A nanobody against a PEP-utilizing enzyme from Rhodococcus pyridinivorans

The nanobody covered a patch of short helices and neighboring loops on the Rhodococcus pyridinivorans PEP-utilizing enzyme, a largely nonpolar surface dotted with threonines and asparagines. All structures and binding effects described here were predicted from computer models, and none was measured.

Target sequence: MNSNEVNSTMSGNWRVASPGEVRGRAVVVRSQVDLARVTPGSVLVATQTDVNYAAQMLTAAAVLTEDGGRYSHAAIFCRENAIPCMVGIEGLLDAVTDGAEIVVSTGNRTLEIREVQA

Starting nanobody: QVQLVESGGGLVQAGGSLRLSCVVSGSTFNPFFVGWYRQAPGKQRELVAAIVRGRPIYYVDSVKGRFTISKDNAKKTVYLQMNSLKPEDTADYFCNLYGDSYRGLQVWGQGTQVTVSS

Computed backbone of the complex, before any changes:
Amino acid sequence: MNSNEVNSTMSGNWRVASPGEVRGRAVVVRSQVDLARVTPGSVLVATQTDVNYAAQMLTAAAVLTEDGGRYSHAAIFCRENAIPCMVGIEGLLDAVTDGAEIVVSTGNRTLEIREVQA
Amino acid sequence: QVQLVESGGGLVQAGGSLRLSCVVSGSTFNPFFVGWYRQAPGKQRELVAAIVRGRPIYYVDSVKGRFTISKDNAKKTVYLQMNSLKPEDTADYFCNLYGDSYRGLQVWGQGTQVTVSS
């Protein structure tokens, strides 16, 4: 058992824009420069997305947004391209530390967030 | 250093066709993502088409059915076949790619200009 690991679970009635069960490292995107850190297998975490995110969303293992509903850019784009995606995750950016390991379950509408304390 | 050289642009009448090429040098060619972007004067650069490992081929809605992206791994070349061209397709066209071993940052070449007249 890893005594330095801090695990938390979020759950809610979030909208599943596109289903999937994935695990990956969170990249919290707050500005254009953060997009460059999205690599294959990343979980892209943002308040919302727009057309400038297209390449990075296609690269990501999953996309999670704090804002948005059925017709947000993230929801439509991810549904059309079969990218696991949940939107409307209230408190998302407060709960997820950049670089944390996240286990995403759209079936259960849960996020398991795993961090290692320094 | 990795270099990307785009070619094949030019002046063409509406309804015409062009084939763009992007030759990659200075690295092994094992892309995870290959994409064509365009930028019209006064507008943001937009992703037009992409081949992403494990995903359906992406096309922005305005070019679906008219443009076809392809690649030739042996020639380290990415292509964009553009048919039924419209004045709205007028832009500088740029390619980009990265593999598992590439960092997320990309070097943009000079691009190739496509001008579609009525």

Numbering runs sequentially along each chain and follows no antibody scheme. At the start, the binder's CDR1 placed F32 against target P40 and T59, and F33 against target A55. From CDR2, V52 and Y58 met target L58, while R55 reached the target's backbone. From CDR3, Y98 hydrogen-bonded to target T59 and L105 rested against target A36. The framework contributed as well, with Q44 bonding to target N52 and L47 covering target A54 and A55. This design served as the first lead.

The first mutant, F32->S/F33->S, replaced the two CDR1 rings that lay against target P40, T59 and A55. In silico, its affinity fell far below that of the current lead. No reliable binding arrangement emerged. Serine is small and polar, so the pair probably removed too much nonpolar surface, although their separate effects were unknown.

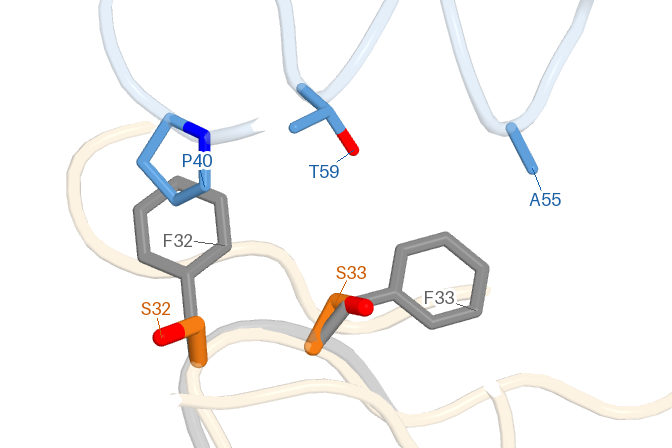
F32->S/F33->S laid onto the earlier design's pose near target P40, A55 and T59, with old side chains gray, new ones orange and target residues blue. Here and below, any dashes link polar atoms that lie close in one sampled model; the text follows the consensus of the predictions, so the two can differ.

R53->E/L105->V changed a CDR2 arginine with no stable target contact and the CDR3 leucine beside target A36. The prediction was a gain, and this mutant became the current lead. E53 only grazed target P40, and V105 lost the leucine's contact. Elsewhere, binder F32 gained target T39, binder Y58 gained target N81, and binder Y98 bonded to the backbone of target L35. The benefit may have come from a subtle resettling of the interface, but neither change could be credited alone.

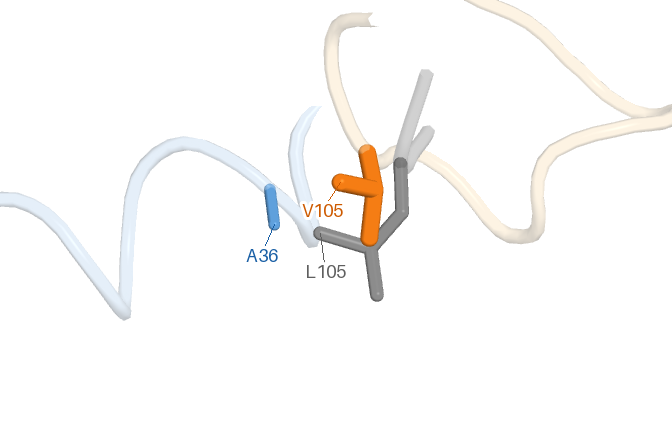
L105->V beside target A36.

Y58->W exchanged the CDR2 tyrosine that lay against target L58, F77 and N81. Compared with the current lead, it showed a gain in predicted affinity and was carried forward. Tryptophan kept the L58 and F77 contacts and added a hydrogen bond to N81, while binder Y98 traded its backbone bonds for one to target Q56. The indole probably suited this spot because it offers a broad nonpolar face together with an NH donor.

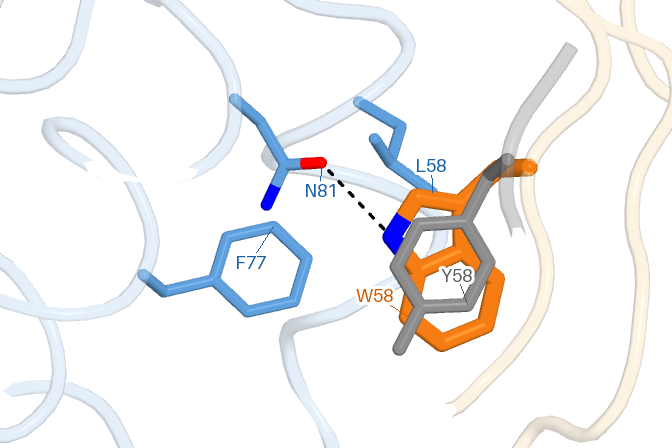
Y58->W among target L58, F77 and N81.

F33->Y added a hydroxyl to the CDR1 ring resting on target A55. This mutant greatly underperformed the current lead in modelled binding. Tyrosine still touched A55, but binder Y98 lost its bond to target Q56 and leaned on target T59. The hydroxyl may have crowded the site or been buried without a partner.

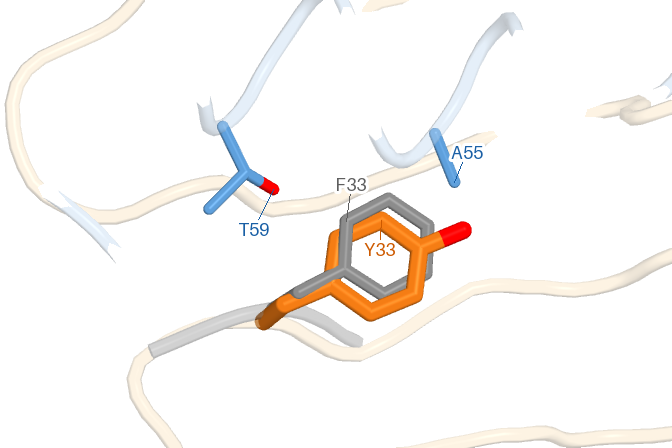
F33->Y near target A55 and T59.

R55->W/Y98->H/R103->T altered three binder residues. R55 had bonded to the backbone of target L58 and A60 and touched L58 and I83, Y98 had bonded to target Q56, and R103 had brushed target T39. The computed result was a large decrease in affinity, with no dependable placement on the target. Tryptophan cannot reproduce arginine's array of hydrogen-bond donors, which was one plausible cause among the three changes.

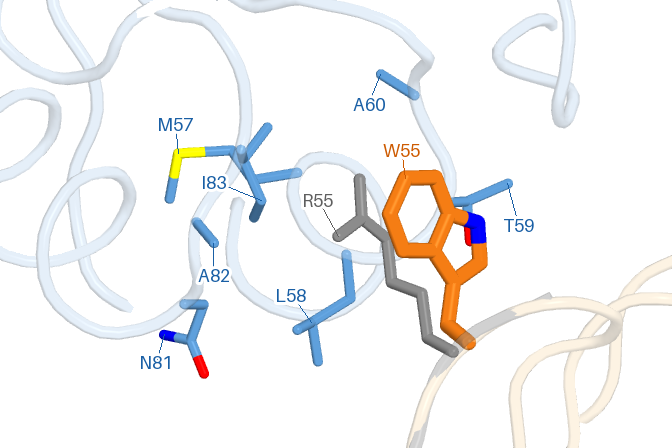
R55->W laid onto the earlier design's pose, near target M57, L58, T59, A60, N81, A82 and I83.

F33->M put a flexible, nonpolar chain in place of the ring against target A55. It was expected to lower affinity, though less severely than tyrosine had. Methionine retained the A55 contact, so the contacts alone did not explain the loss. A rigid, flat ring may simply have filled the space better.

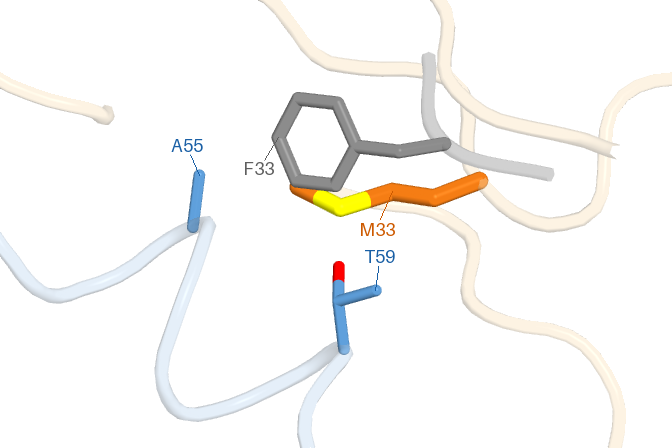
F33->M near target A55 and T59.

E53->R/W58->Y restored two original CDR2 residues, replacing the glutamate at the edge of target P40 and the tryptophan that met target L58, F77 and N81. Predicted affinity declined steeply relative to the current lead, and the model could not settle on a binding mode. This mutant differed from the start only by V105, which hinted that valine alone had not produced the earlier gain and that position 53 mattered despite its slight contact.

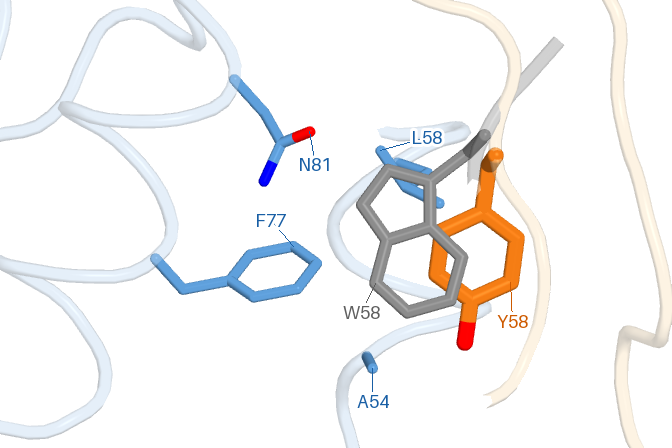
W58->Y near target A54, L58, F77 and N81.

F32->Y/W58->F/R103->G changed the ring against target T39, P40 and T59, the tryptophan bonded to target N81, and the arginine skimming target T39. The prediction was a large loss. Y32 touched only P40, G103 had no lasting contact, and binder Y98 lost its bond to target Q56. F58 kept target L58 and F77 but had no donor for N81. That missing bond probably contributed, though the changes were not separated.

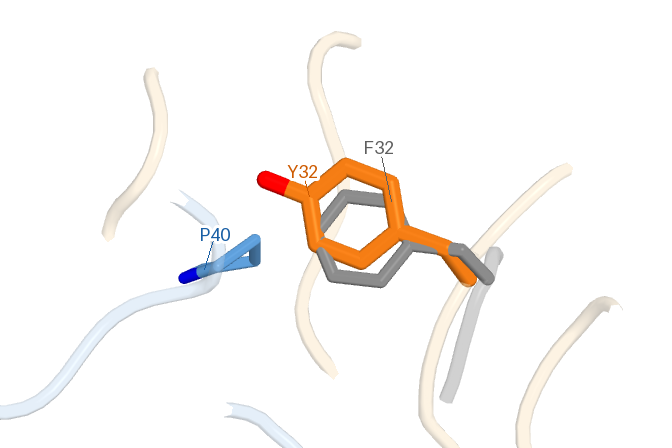
F32->Y beside target P40, with the old binder laid onto the new pose.

F32->Y/G54->N/Y98->P changed the same CDR1 ring, a CDR2 glycine with no stable contact, and the CDR3 tyrosine bonded to target Q56. It showed a gain in predicted affinity and became the current lead. Y32 retained target T39, P40 and T59, while neither N54 nor P98 held a contact. The contacts did not explain the gain, though proline might have stiffened the base of CDR3. In this setting, tyrosine was tolerated at 32 and the Y98 bond was dispensable.

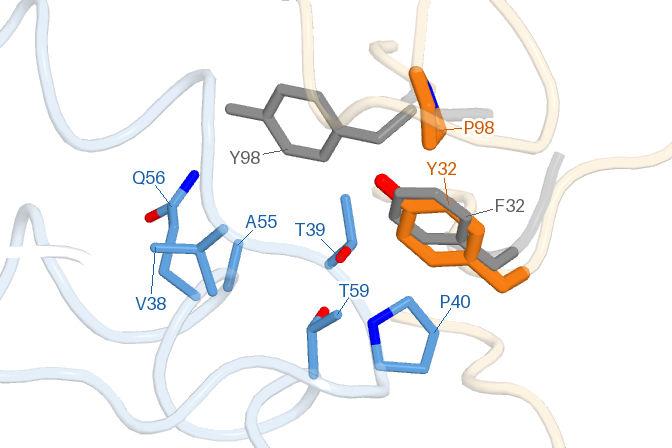
F32->Y and Y98->P near target V38, T39, P40, A55, Q56 and T59.

Y32->T shortened the CDR1 side chain spanning target T39, P40 and T59. The mutant fell far short of the current lead in modelled binding. Threonine only grazed P40, and a new contact between binder Y37 and target A55 did not compensate. This single change suggested that position 32 needed the reach and breadth of a ring.

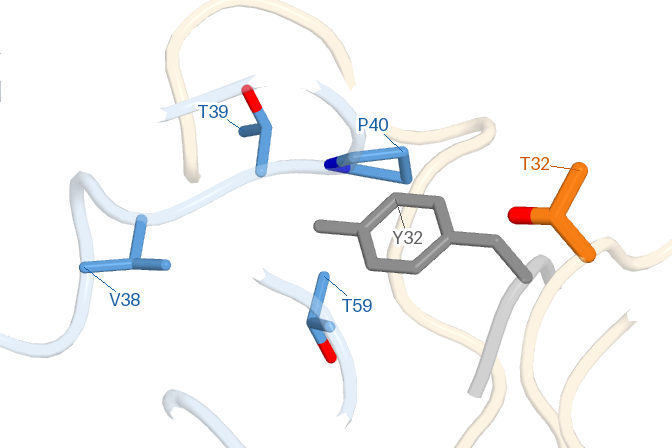
Y32->T near target V38, T39, P40 and T59.

Y32->F/W58->Y/R103->N changed the tyrosine over target T39, P40 and T59, the tryptophan at target L58, F77 and N81, and an arginine lightly touching target A36 and T39. Computed affinity decreased sharply. F32 missed T39, Y58 touched N81 without bonding to it, and N103 held no contact. Binder F33 gained target L58, but binder Q44 lost its bond to target N52. Several modest losses may have added up, including the indole's hydrogen bond.

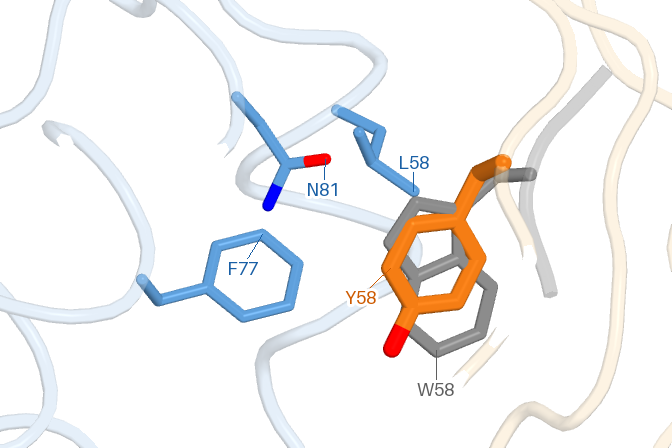
W58->Y among target L58, F77 and N81.

Y32->N/F33->L/V105->T replaced both CDR1 rings, which covered target T39, P40, T59 and A55, along with a CDR3 valine that had no regular contact. The combination was expected to lower affinity greatly. N32 kept only P40, L33 stayed on A55, and T105 brushed target A36, while binder R55 gained a bond to the backbone of target L58. Losing the rings was the likeliest cause, in keeping with the single changes at those positions.

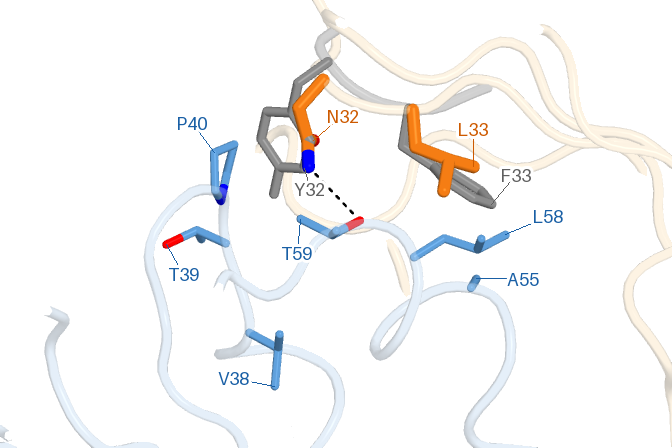
Y32->N and F33->L near target V38, T39, P40, A55, L58 and T59.

Y102->E placed a negative charge on a CDR3 position that had only skimmed target T39. In silico, affinity was about on par with the current lead, which was retained. Glutamate made no persistent contact, suggesting that the tyrosine had contributed little.

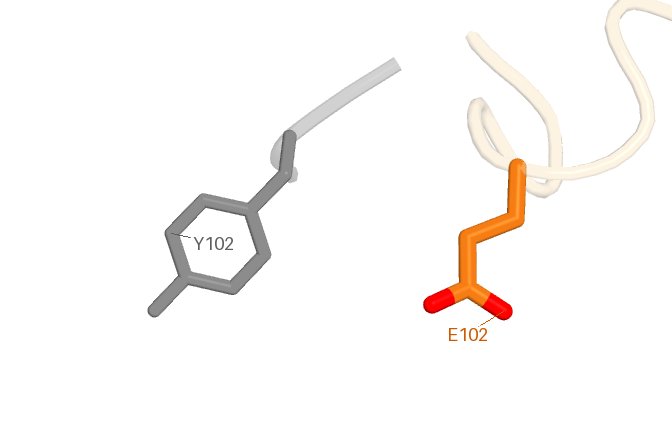
Y102->E with the old binder laid onto the new pose and no target residue close enough to draw.

Y102->K put a positive charge in place of the same tyrosine at the fringe of target T39. The prediction was essentially no change, and the lead again stayed. Lysine held no contact, and the bond from binder Q44 to target N52 disappeared without evident cost. Tolerance of both charges implied that position 102 mostly faced solvent.

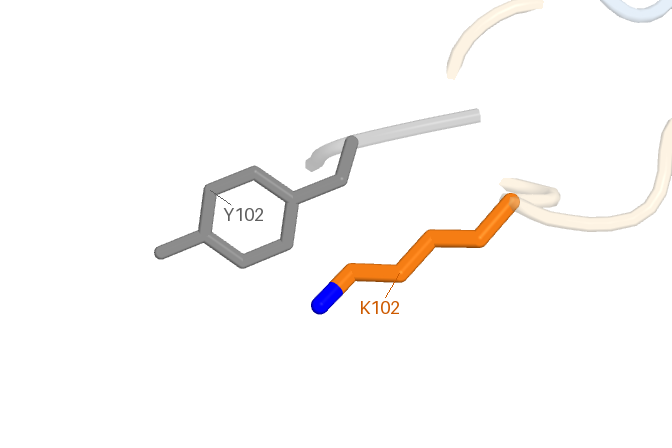
Y102->K with the old binder laid onto the new pose and no target residue within drawing range.

R55->M/W58->V/Q106->W changed the arginine that now bonded to the backbone of target N81 and touched target I83, the tryptophan at target L58, F77 and N81, and a CDR3 glutamine without stable contacts. Compared with the current lead, it showed a loss of predicted affinity. The nanobody bound in a different orientation, with M55 against target A54 and F77, V58 just reaching target A55, and W106 against target P40 and T59. These nonpolar contacts apparently did not make up for the original CDR2 interactions.

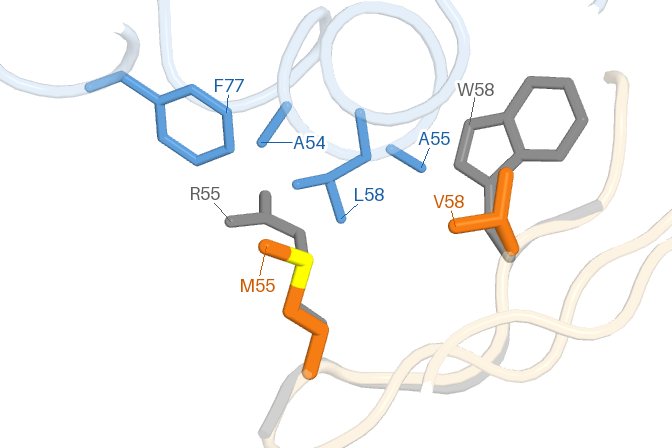
R55->M and W58->V near target A54, A55, L58 and F77, with the old binder laid onto the new pose.

F33->V put a short, branched side chain in place of the ring on target A55. It bound far less well than the current lead in the model. Valine still touched A55, but the nanobody shifted. Binder Y37 bonded to that alanine's backbone, and binder Q44 exchanged its bond to target N52 for contact with target V51. Together with tyrosine and methionine, this suggested a site closely matched to phenylalanine's size and shape.

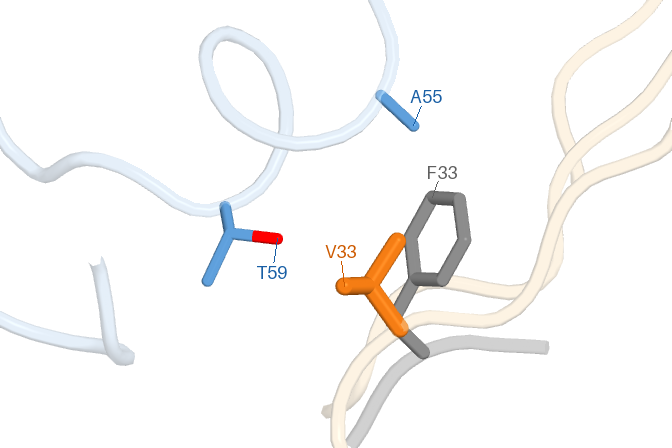
F33->V near target A55 and T59.

R55->Q/G104->L changed the arginine at target N81 and I83 and a CDR3 glycine whose backbone bonded to that of target A36. The computed outcome was a large decrease in affinity, and no convincing complex formed. Glutamine lacks arginine's reach and charge, while leucine may have obstructed the close backbone approach that glycine allowed. Either or both could have been responsible.

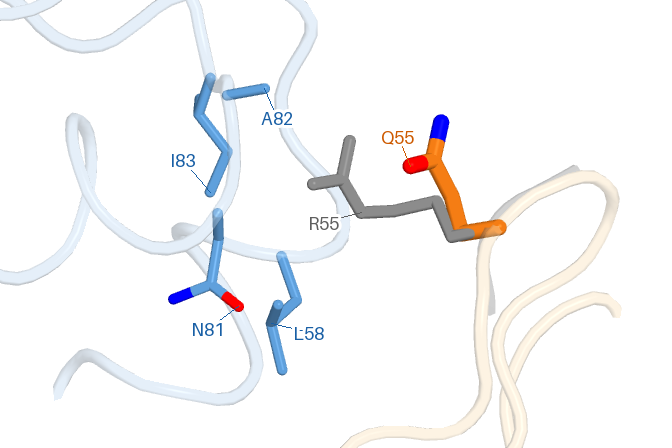
R55->Q laid onto the earlier design's pose, near target L58, N81, A82 and I83.

The best design overall carried F32->Y/R53->E/G54->N/Y58->W/Y98->P/L105->V. Its interface was modelled with confidence, and it was predicted to bind far better than the starting nanobody.

Final nanobody: QVQLVESGGGLVQAGGSLRLSCVVSGSTFNPYFVGWYRQAPGKQRELVAAIVENRPIWYVDSVKGRFTISKDNAKKTVYLQMNSLKPEDTADYFCNLPGDSYRGVQVWGQGTQVTVSS

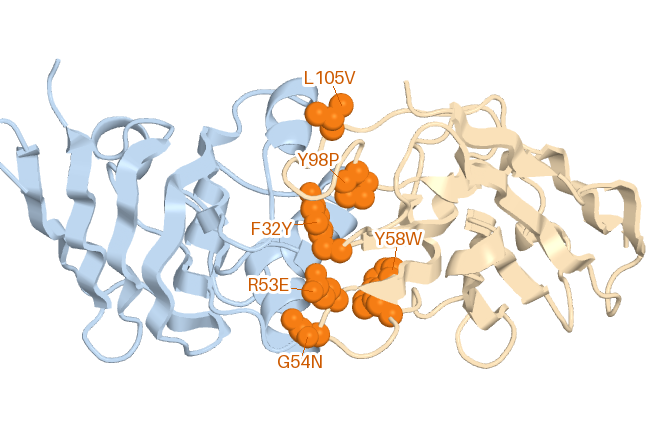
The whole final complex, with the target pale blue, the binder pale orange and side chains that differ from the start as orange spheres.

For this target, the predictions favored three aromatic binder residues. Position 32 needed a ring broad enough to span target T39, P40 and T59. Position 33 preferred phenylalanine against target A55. Position 58 did best with tryptophan, which covered target L58 and F77 while bonding to N81. Binder L47 and V52 supplied further nonpolar contact, though neither was varied.

The predictions also favored keeping binder R55 and G104, both bonded to the target's backbone, and E53, with the caution that none was changed alone. Binder position 102 accepted either charge, and position 98 did not need a hydrogen bond. The changes to avoid were small side chains at 32, substitutes for phenylalanine at 33, even the closely related tyrosine, and replacements at 58 that gave up the indole's breadth and hydrogen bond.